Researcher: This site asks a binder to handle acidic helices, a stretch of strand and several aromatic side chains at once. The target is an Imperialibacter two-component response regulator, or one domain of it, and the binder is a nanobody.

Target: MIQETEDQPYLLLADDSEEDADLTARVLRGGKLIEHVVHFYDGAQLLDYVFSSSFRAHPLLLLLDLDMPKTHGLEVLRKMKGDGDKKHIPVVVMSGCSDEGVIKQTYELGVNGFVRKHTQFEKFKEEILHVGEFWLKTNYYPGFWNSRQV

Starting nanobody: DVQLVESGGGLVQPGGSLRLSCAASGFTSGIISMGWFRQAPGKEREFIGAIRTVTGQTFYAVSEWGRFTISRDNSKNTLYLQMNSLRPEDTAVYYCAAGVYAISNGSLFYNYWGQGTLVTVSS

Modelled complex:
Amino acid sequence: MIQETEDQPYLLLADDSEEDADLTARVLRGGKLIEHVVHFYDGAQLLDYVFSSSFRAHPLLLLLDLDMPKTHGLEVLRKMKGDGDKKHIPVVVMSGCSDEGVIKQTYELGVNGFVRKHTQFEKFKEEILHVGEFWLKTNYYPGFWNSRQV
Amino acid sequence: DVQLVESGGGLVQPGGSLRLSCAASGFTSGIISMGWFRQAPGKEREFIGAIRTVTGQTFYAVSEWGRFTISRDNSKNTLYLQMNSLRPEDTAVYYCAAGVYAISNGSLFYNYWGQGTLVTVSS
């Protein structure tokens, strides 16, 4: 008989860089911020999951790379924030691009945060820990208290 | 649909080695990740590691898992788990899993599961 953990919090990570995704997951687990990271190589895979019957309610956060191939990160953000059942999921964009027009566009679409991807691993790690500490430990989100009774 | 069949389990002495296999069959074109989990009696299922089917990149639960190596035969849709220096604590049912959306250390994010193969490490 297979036993599964039903109440484990988890993080959605959409990033086409396998190296960045692995580092992000290791930093978050090493910091004791989240145990389960669910990595999607592109936005299409992420959207297929989130809108499927397999979707597990209450991901704590989506970390979204804007520059994924096949499905532009802005399209992911638009679909997530445009859906009445999914718009409550916090979305933090991580991008190497700091174009002011792109930043403004993500905020117009309802992003919860925009964080720069650093090329230096030490700064990248530091930023991931800051994002994780706020969104995974400090932040309160809708349904948090109610889901604990299930 | 996808079917996963594990094999290679059995009784082994401490310090020994064992290679587990997981044959995937059926509609396998949608599988993007495959992984190994284990469950000891009375414990929760534990992630061992996974592999992304397109690139072959592996992902392990912890760095001290250097005793275990995951590999895949690209031509046969077969996943392997090589286990070395086995200890009594490795006694568990070992499960193969396949995912169609993502790679994760969380068992709930894998869509297909095998029946499991028992590994017993005992002197």

Modeller: All structures and outcomes here are computed, not measured. Numbering runs sequentially along each chain, without an antibody scheme. Initially, the binder's CDR2 loop meets target Glu18, His39 and Tyr41, while CDR3 follows the target strand from His36 to Phe40.

Researcher: Are Y101Q and L108F together likely to make the binder stickier?

Modeller: No, likely far less sticky. In the starting CDR3, Tyr101 rests against target Phe40, Asp48 and Tyr49, and Leu108 against target Glu4 and Arg56. The variant cannot be placed reliably. Losing the tyrosine ring may matter, but the pair leaves that unresolved.

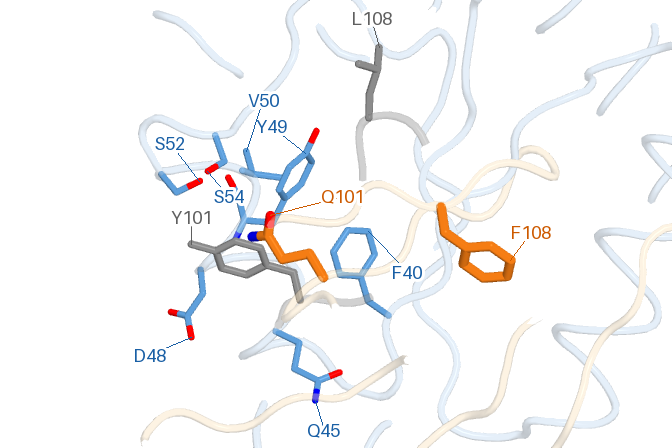
Y101Q and L108F overlaid on the earlier pose near target Phe40, Asp48 and Tyr49, with old side chains gray, new ones orange and target residues blue. These views use one predicted model apiece and draw its polar contacts as dashes; some don't hold up in repeat predictions, and the text doesn't count them.

Researcher: What happens to binding with I32V and Q57H?

Modeller: Predicted binding increases greatly, making this the current lead. In CDR1, either residue at 32 only grazes target Gln45. In CDR2, His57 keeps glutamine's packing against target Glu18 and adds a hydrogen bond to it. Binder Arg52 gains a salt bridge to target Asp22 and a hydrogen bond to target Tyr41, although CDR3 loses some strand contacts. The gain plausibly comes from CDR2, but neither replacement is isolated.

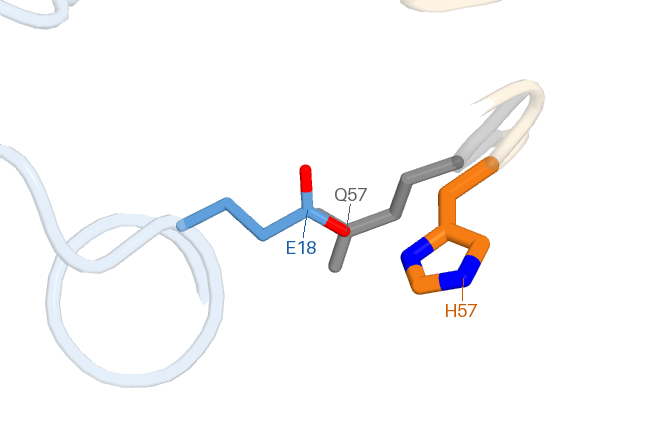
Q57H beside target Glu18.

Researcher: Does R52F sacrifice binding strength or add to it?

Modeller: It sacrifices much of the predicted strength. Binder Arg52 lies against target Glu18, pairs with target Asp22 and hydrogen-bonds to target His39 and Tyr41. Phenylalanine has neither the charge nor the hydrogen-bond donors for that role, and it meets target His36 and Val38 in a different binding arrangement.

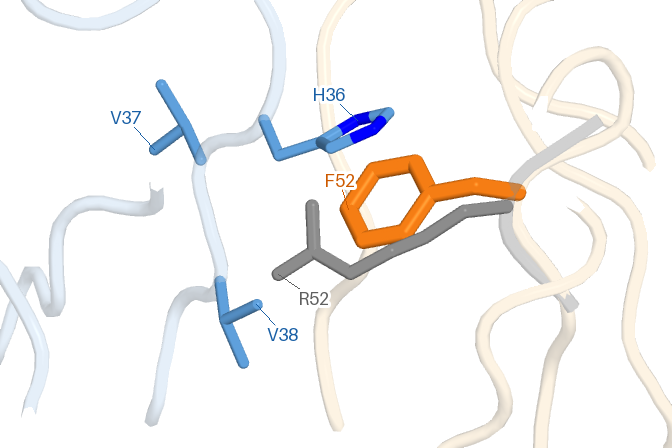
R52F near target His36, Val37 and Val38, with the old binder overlaid on the new pose.

Researcher: With V32Q and N111Y, would the complex be more or less stable?

Modeller: Far less stable, as modelled. Binder Gln32 reaches target Phe40 and Gln45, where valine only brushed the latter. In CDR3, Tyr111 skims target Ser54, as asparagine did, and also target Tyr49. The binder shifts, and its Arg52 loses contacts with target Glu18, Asp22 and Tyr41, which may outweigh the added packing.

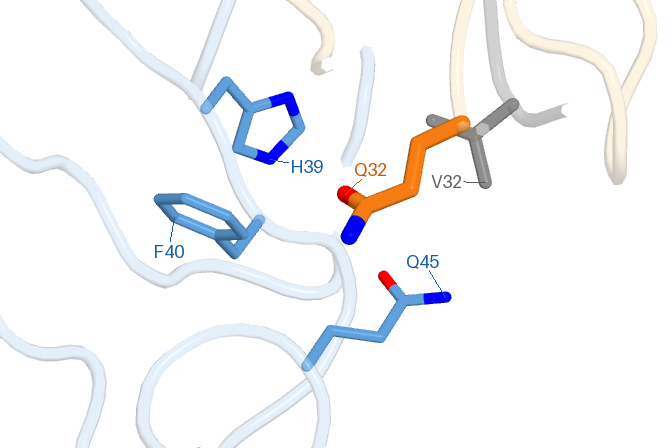
V32Q beside target His39, Phe40 and Gln45.

Researcher: Are T55L and N111K likely to make it stickier?

Modeller: No, likely much less sticky. Thr55 in CDR2 hydrogen-bonds to target Glu18, which a leucine side chain cannot do, while binder Asn111 hardly reaches target Ser54. No dependable arrangement emerges, and either replacement could contribute.

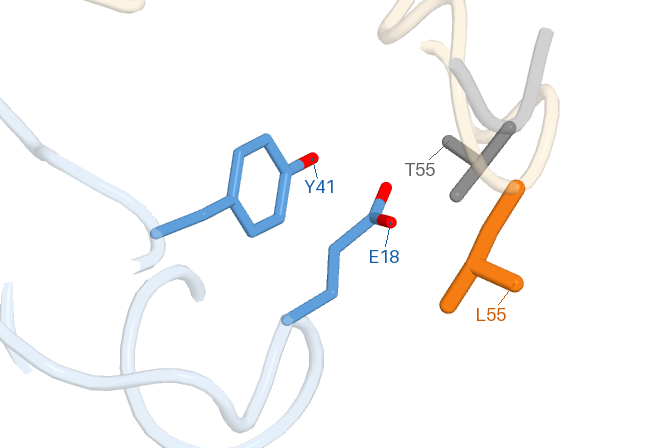
T55L beside target Glu18 and Tyr41.

Researcher: Suppose Y101M goes in. What happens to binding?

Modeller: Computed binding decreases sharply. Binder Tyr101 lies against target Asp48 and Tyr49, whereas the methionine variant has no trustworthy placement. A flexible chain seems a poor substitute for the flat ring, consistent with the earlier variant carrying glutamine here.

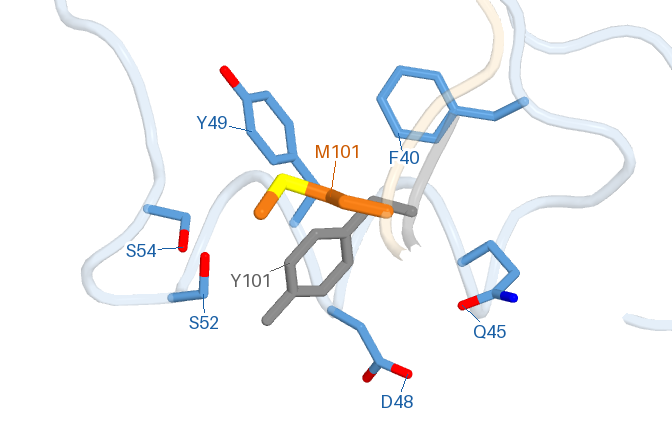
Y101M overlaid on the earlier pose near target Phe40, Asp48 and Tyr49.

Researcher: Does I103M cost binding strength or improve it?

Modeller: It costs a great deal of predicted strength. Ile103 in CDR3 makes a backbone-to-backbone hydrogen bond with target His39 and touches target Tyr41. Methionine's contacts are uncertain. It has the same backbone groups, so perhaps isoleucine's branching helps hold the extended shape that strand pairing needs.

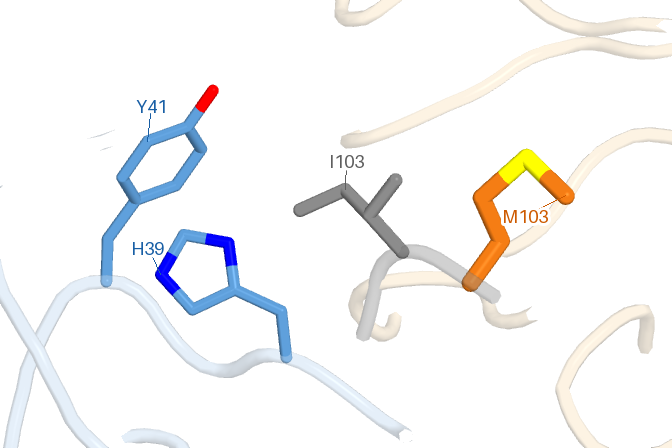
I103M overlaid on the earlier pose near target His39 and Tyr41.

Researcher: Would F109L make the complex more or less stable?

Modeller: Much less stable, by prediction. Phe109 in CDR3 nestles among target Tyr10, Val38, Tyr49 and Arg56. The variant finds no convincing fit. Leucine is still hydrophobic, but probably cannot cover that patch as the ring does.

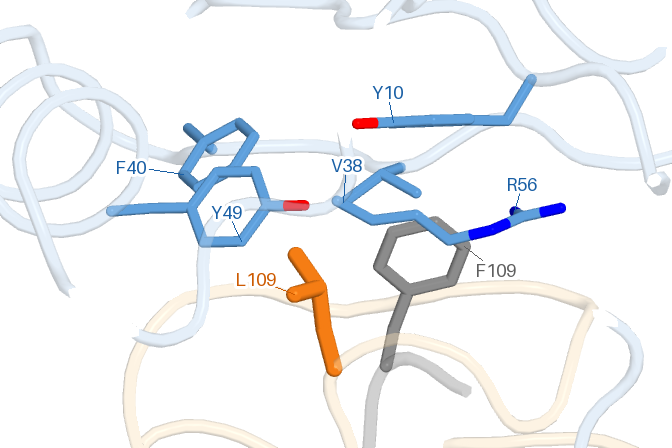
F109L among target Tyr10, Val38, Tyr49 and Arg56.

Researcher: Is the binder likely to be stickier with S104L and L108E?

Modeller: No, likely far less sticky. In CDR3, Ser104 sits against target Val38 and Leu108 against target Arg56. Leucine beside valine and glutamate beside arginine sound complementary, yet no reliable complex is predicted. Crowding at 104 is one possibility, though the contacts do not settle it.

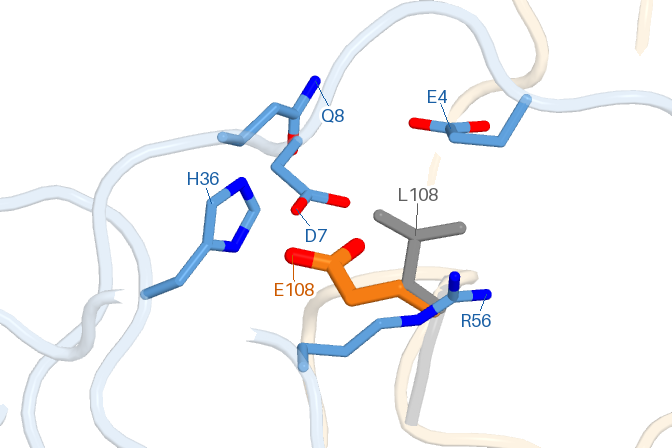
L108E overlaid on the earlier pose near target Glu4, Asp7 and Arg56.

Researcher: What happens to binding with L108Y and F109W?

Modeller: Predicted binding decreases greatly. Binder Tyr108 keeps the contact with target Arg56 and adds a backbone hydrogen bond to it. Binder Trp109 gains a hydrogen bond to target His36 but leaves target Tyr49. The binder shifts, pulling its Tyr101 off target Asp48 and Tyr49, so the larger rings may displace more useful packing.

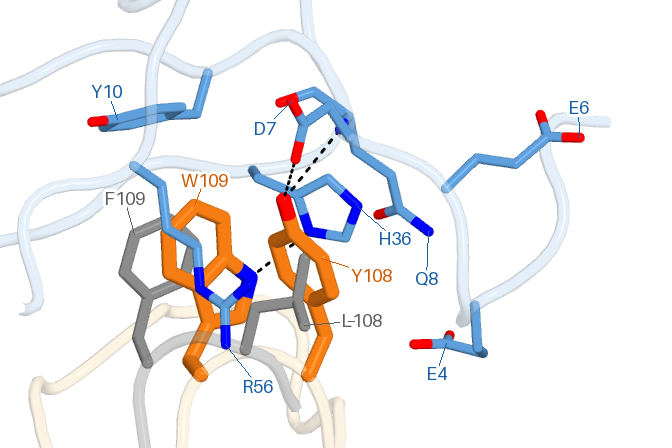
L108Y and F109W near target Tyr10, His36 and Arg56.

Researcher: Does T55L alone sacrifice strength or add to it?

Modeller: It sacrifices a large share of predicted strength. Binder Thr55 both touches and hydrogen-bonds to target Glu18, while the leucine variant cannot be positioned with confidence. This replacement is damaging without N111K, suggesting that the carboxylate favors a small hydroxyl-bearing neighbor.

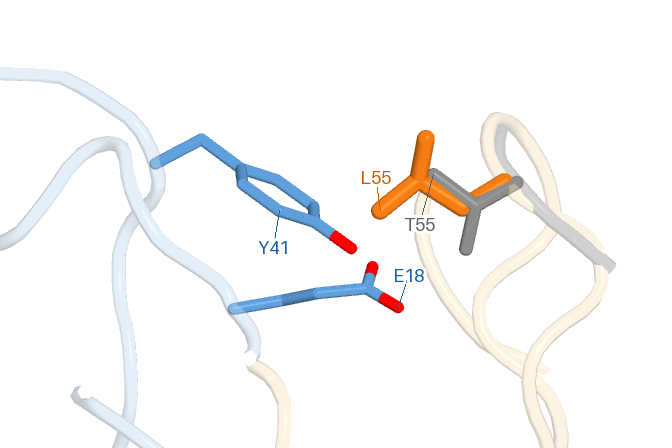
T55L overlaid on the earlier pose near target Glu18 and Tyr41.

Researcher: If H57R and G106D went in, would the complex be more or less stable?

Modeller: More stable in the prediction, so both enter the current lead. Binder Arg57 trades histidine's hydrogen bond to target Glu18 for salt bridges with target Glu19 and Asp22. In CDR3, Gly106 scarcely met target His36; aspartate rests against it and pairs with target Arg56. Binder Arg52 also exchanges its bridge to target Asp22 for more contact with target His39. Both new charges find partners, but this comparison cannot divide the credit.

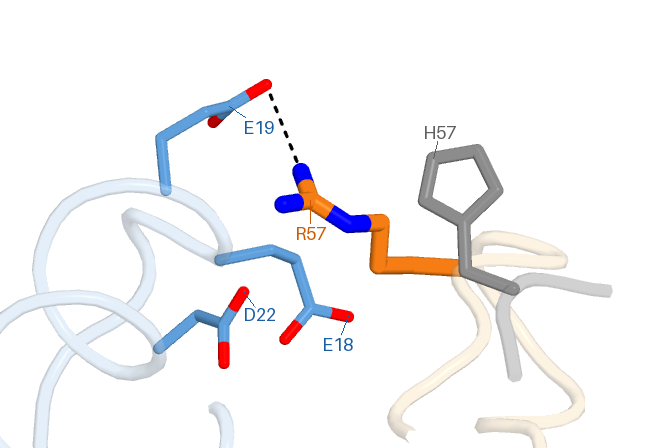
H57R beside target Glu18, Glu19 and Asp22.

Researcher: Are A102F and L108N likely to make it stickier?

Modeller: No, likely much less sticky. In CDR3, Ala102 lies against target Phe40, and Leu108 now touches target Thr5. The variant's placement is unresolved. A ring may not fit where alanine's methyl sits, though the polar replacement at 108 could also matter.

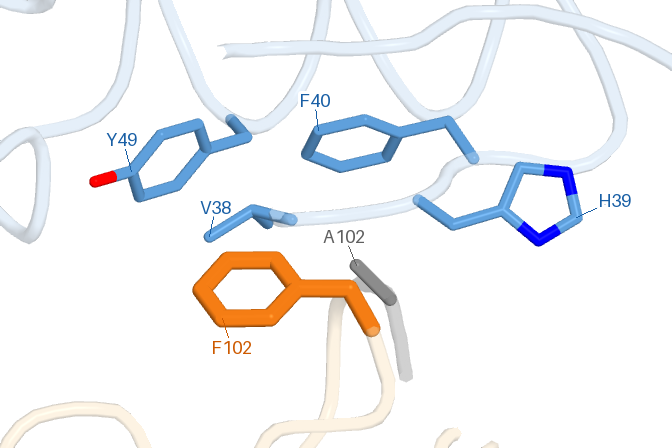
A102F near target Val38, His39, Phe40 and Tyr49.

Researcher: Suppose R57H goes in. What happens to binding?

Modeller: Predicted binding increases, and this becomes the current lead. Binder His57 stays against target Glu18 and gives up arginine's salt bridges to target Glu19 and Asp22, so the contacts do not explain the gain. This variant differs from the earlier His57 lead only by G106D, which shows that the aspartate helps in these predictions.

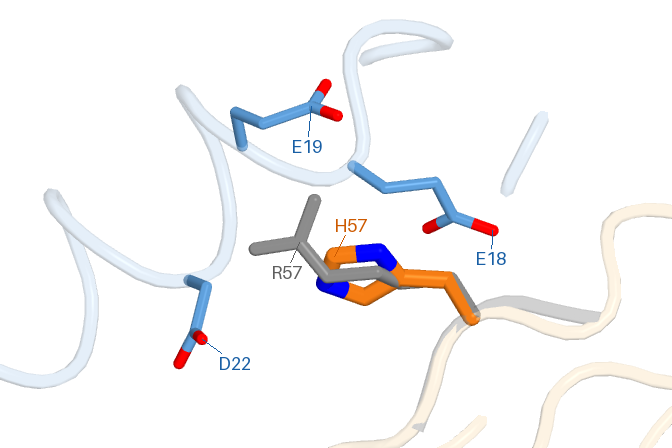
R57H beside target Glu18, Glu19 and Asp22.

Researcher: Does F109Y cost binding strength or improve it?

Modeller: It costs much of the computed strength. Binder Tyr109 keeps phenylalanine's contacts with target Tyr10, Val38, Tyr49 and Arg56, and adds hydrogen bonds to the last two. That leaves the loss unexplained, although taking a hydroxyl out of water can cost more than its new bonds repay.

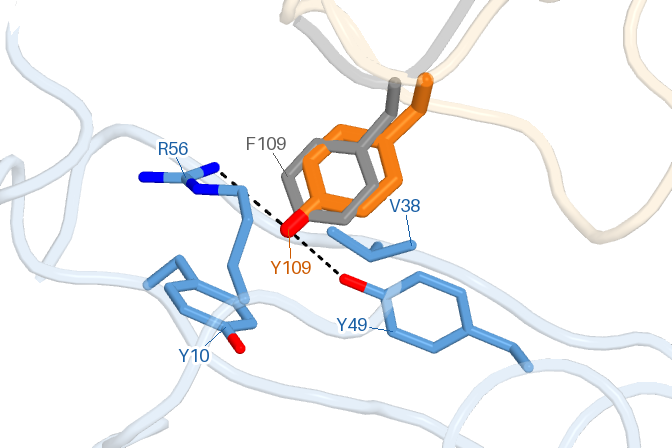
F109Y among target Tyr10, Val38, Tyr49 and Arg56.

Researcher: Would R52K with D106I make the complex more or less stable?

Modeller: Far less stable, as modelled. Binder Lys52 forms salt bridges with target Glu18 and Asp22 but lacks arginine's hold on target His39 and Tyr41. Binder Ile106 touches target Tyr10 and His36, without aspartate's hydrogen bond to that histidine or its bridge to target Arg56. The binder shifts and sheds other CDR2 contacts. Either replacement could be responsible.

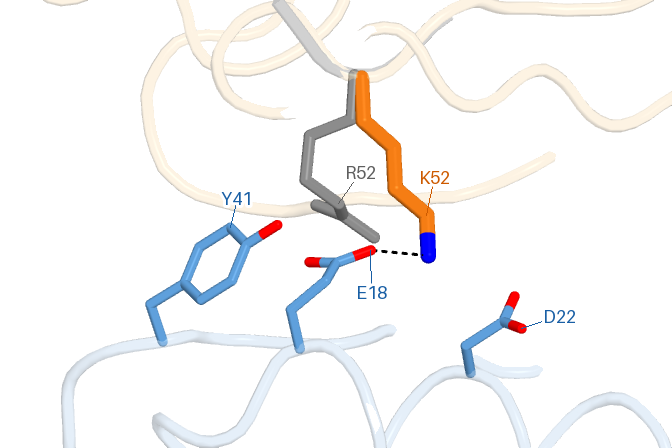
R52K near target Glu18, Asp22 and Tyr41, with the old binder overlaid on the new pose.

Researcher: Are H57K and I103Q likely to make it stickier?

Modeller: No, likely far less sticky. Binder His57 leans on target Glu18, and binder Ile103 pairs with the backbone of target His39. The new contacts cannot be assigned. The result fits the earlier preferences for histidine over a long cation at 57 and for branching at 103, without separating them.

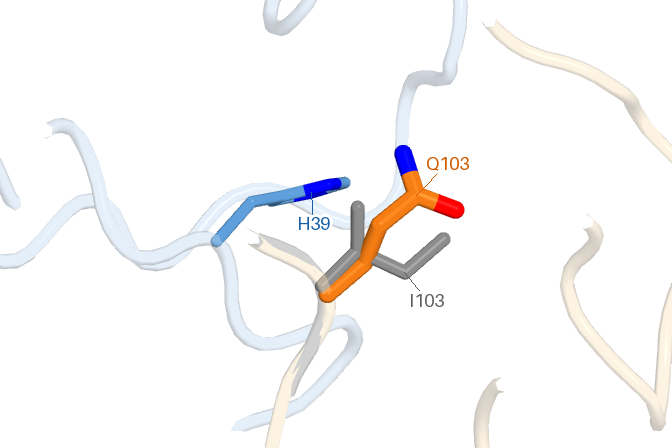
I103Q beside target His39.

Researcher: What happens to binding with N105W and F109W?

Modeller: Binding is predicted to decrease. Asn105 in CDR3 hydrogen-bonds to target Glu35 and the backbones of target Glu35 and Val37; tryptophan instead rests on target Arg29. Binder Trp109 keeps phenylalanine's neighbors and adds target Phe40, while binder Ser104 loses its bond to the backbone of target Val37. The lost hydrogen bonds may outweigh the extra packing.

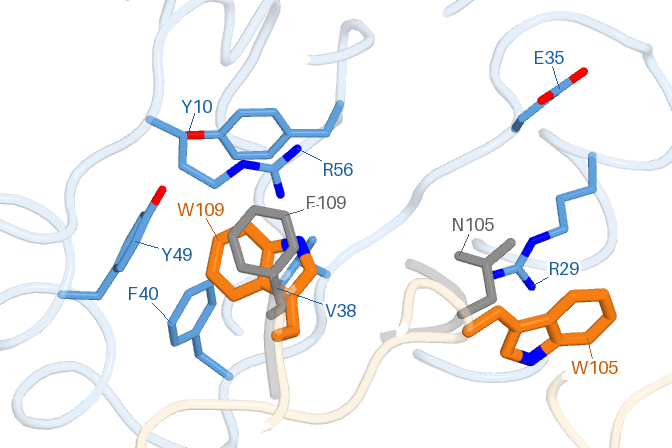
N105W and F109W near target Arg29, Glu35, Val38 and Phe40.

Researcher: Which design ranks highest overall?

Modeller: The one carrying I32V, Q57H and G106D, which is predicted to bind far better than the start, with a confidently modelled interface: DVQLVESGGGLVQPGGSLRLSCAASGFTSGIVSMGWFRQAPGKEREFIGAIRTVTGHTFYAVSEWGRFTISRDNSKNTLYLQMNSLRPEDTAVYYCAAGVYAISNDSLFYNYWGQGTLVTVSS

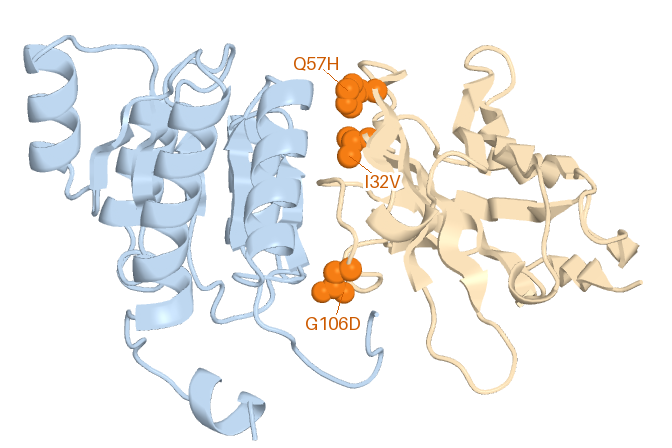
The whole final complex, with the target pale blue, the binder pale orange and the side chains changed by I32V, Q57H and G106D as orange spheres.

Researcher: What does this target want from a binder?

Modeller: Around target Glu18, the predictions favor a polar CDR2: arginine at 52, which also reaches target His39 and Tyr41, a small hydroxyl at 55, and histidine over arginine at 57. In CDR3, they favor tyrosine at 101 and phenylalanine at 109 against the target's aromatic patch, branched isoleucine at 103 along its strand, and aspartate at 106 beside target His36 and Arg56. Small residues at 102 and 104 and asparagine at 105 also look preferable, though only from paired replacements.

They disfavor hydrophobic replacements at 52 and 55, removing the ring at 101 or 109, and enlarging the ring at 109, even by a hydroxyl. An added hydrogen bond or salt bridge does not by itself mean stronger predicted binding.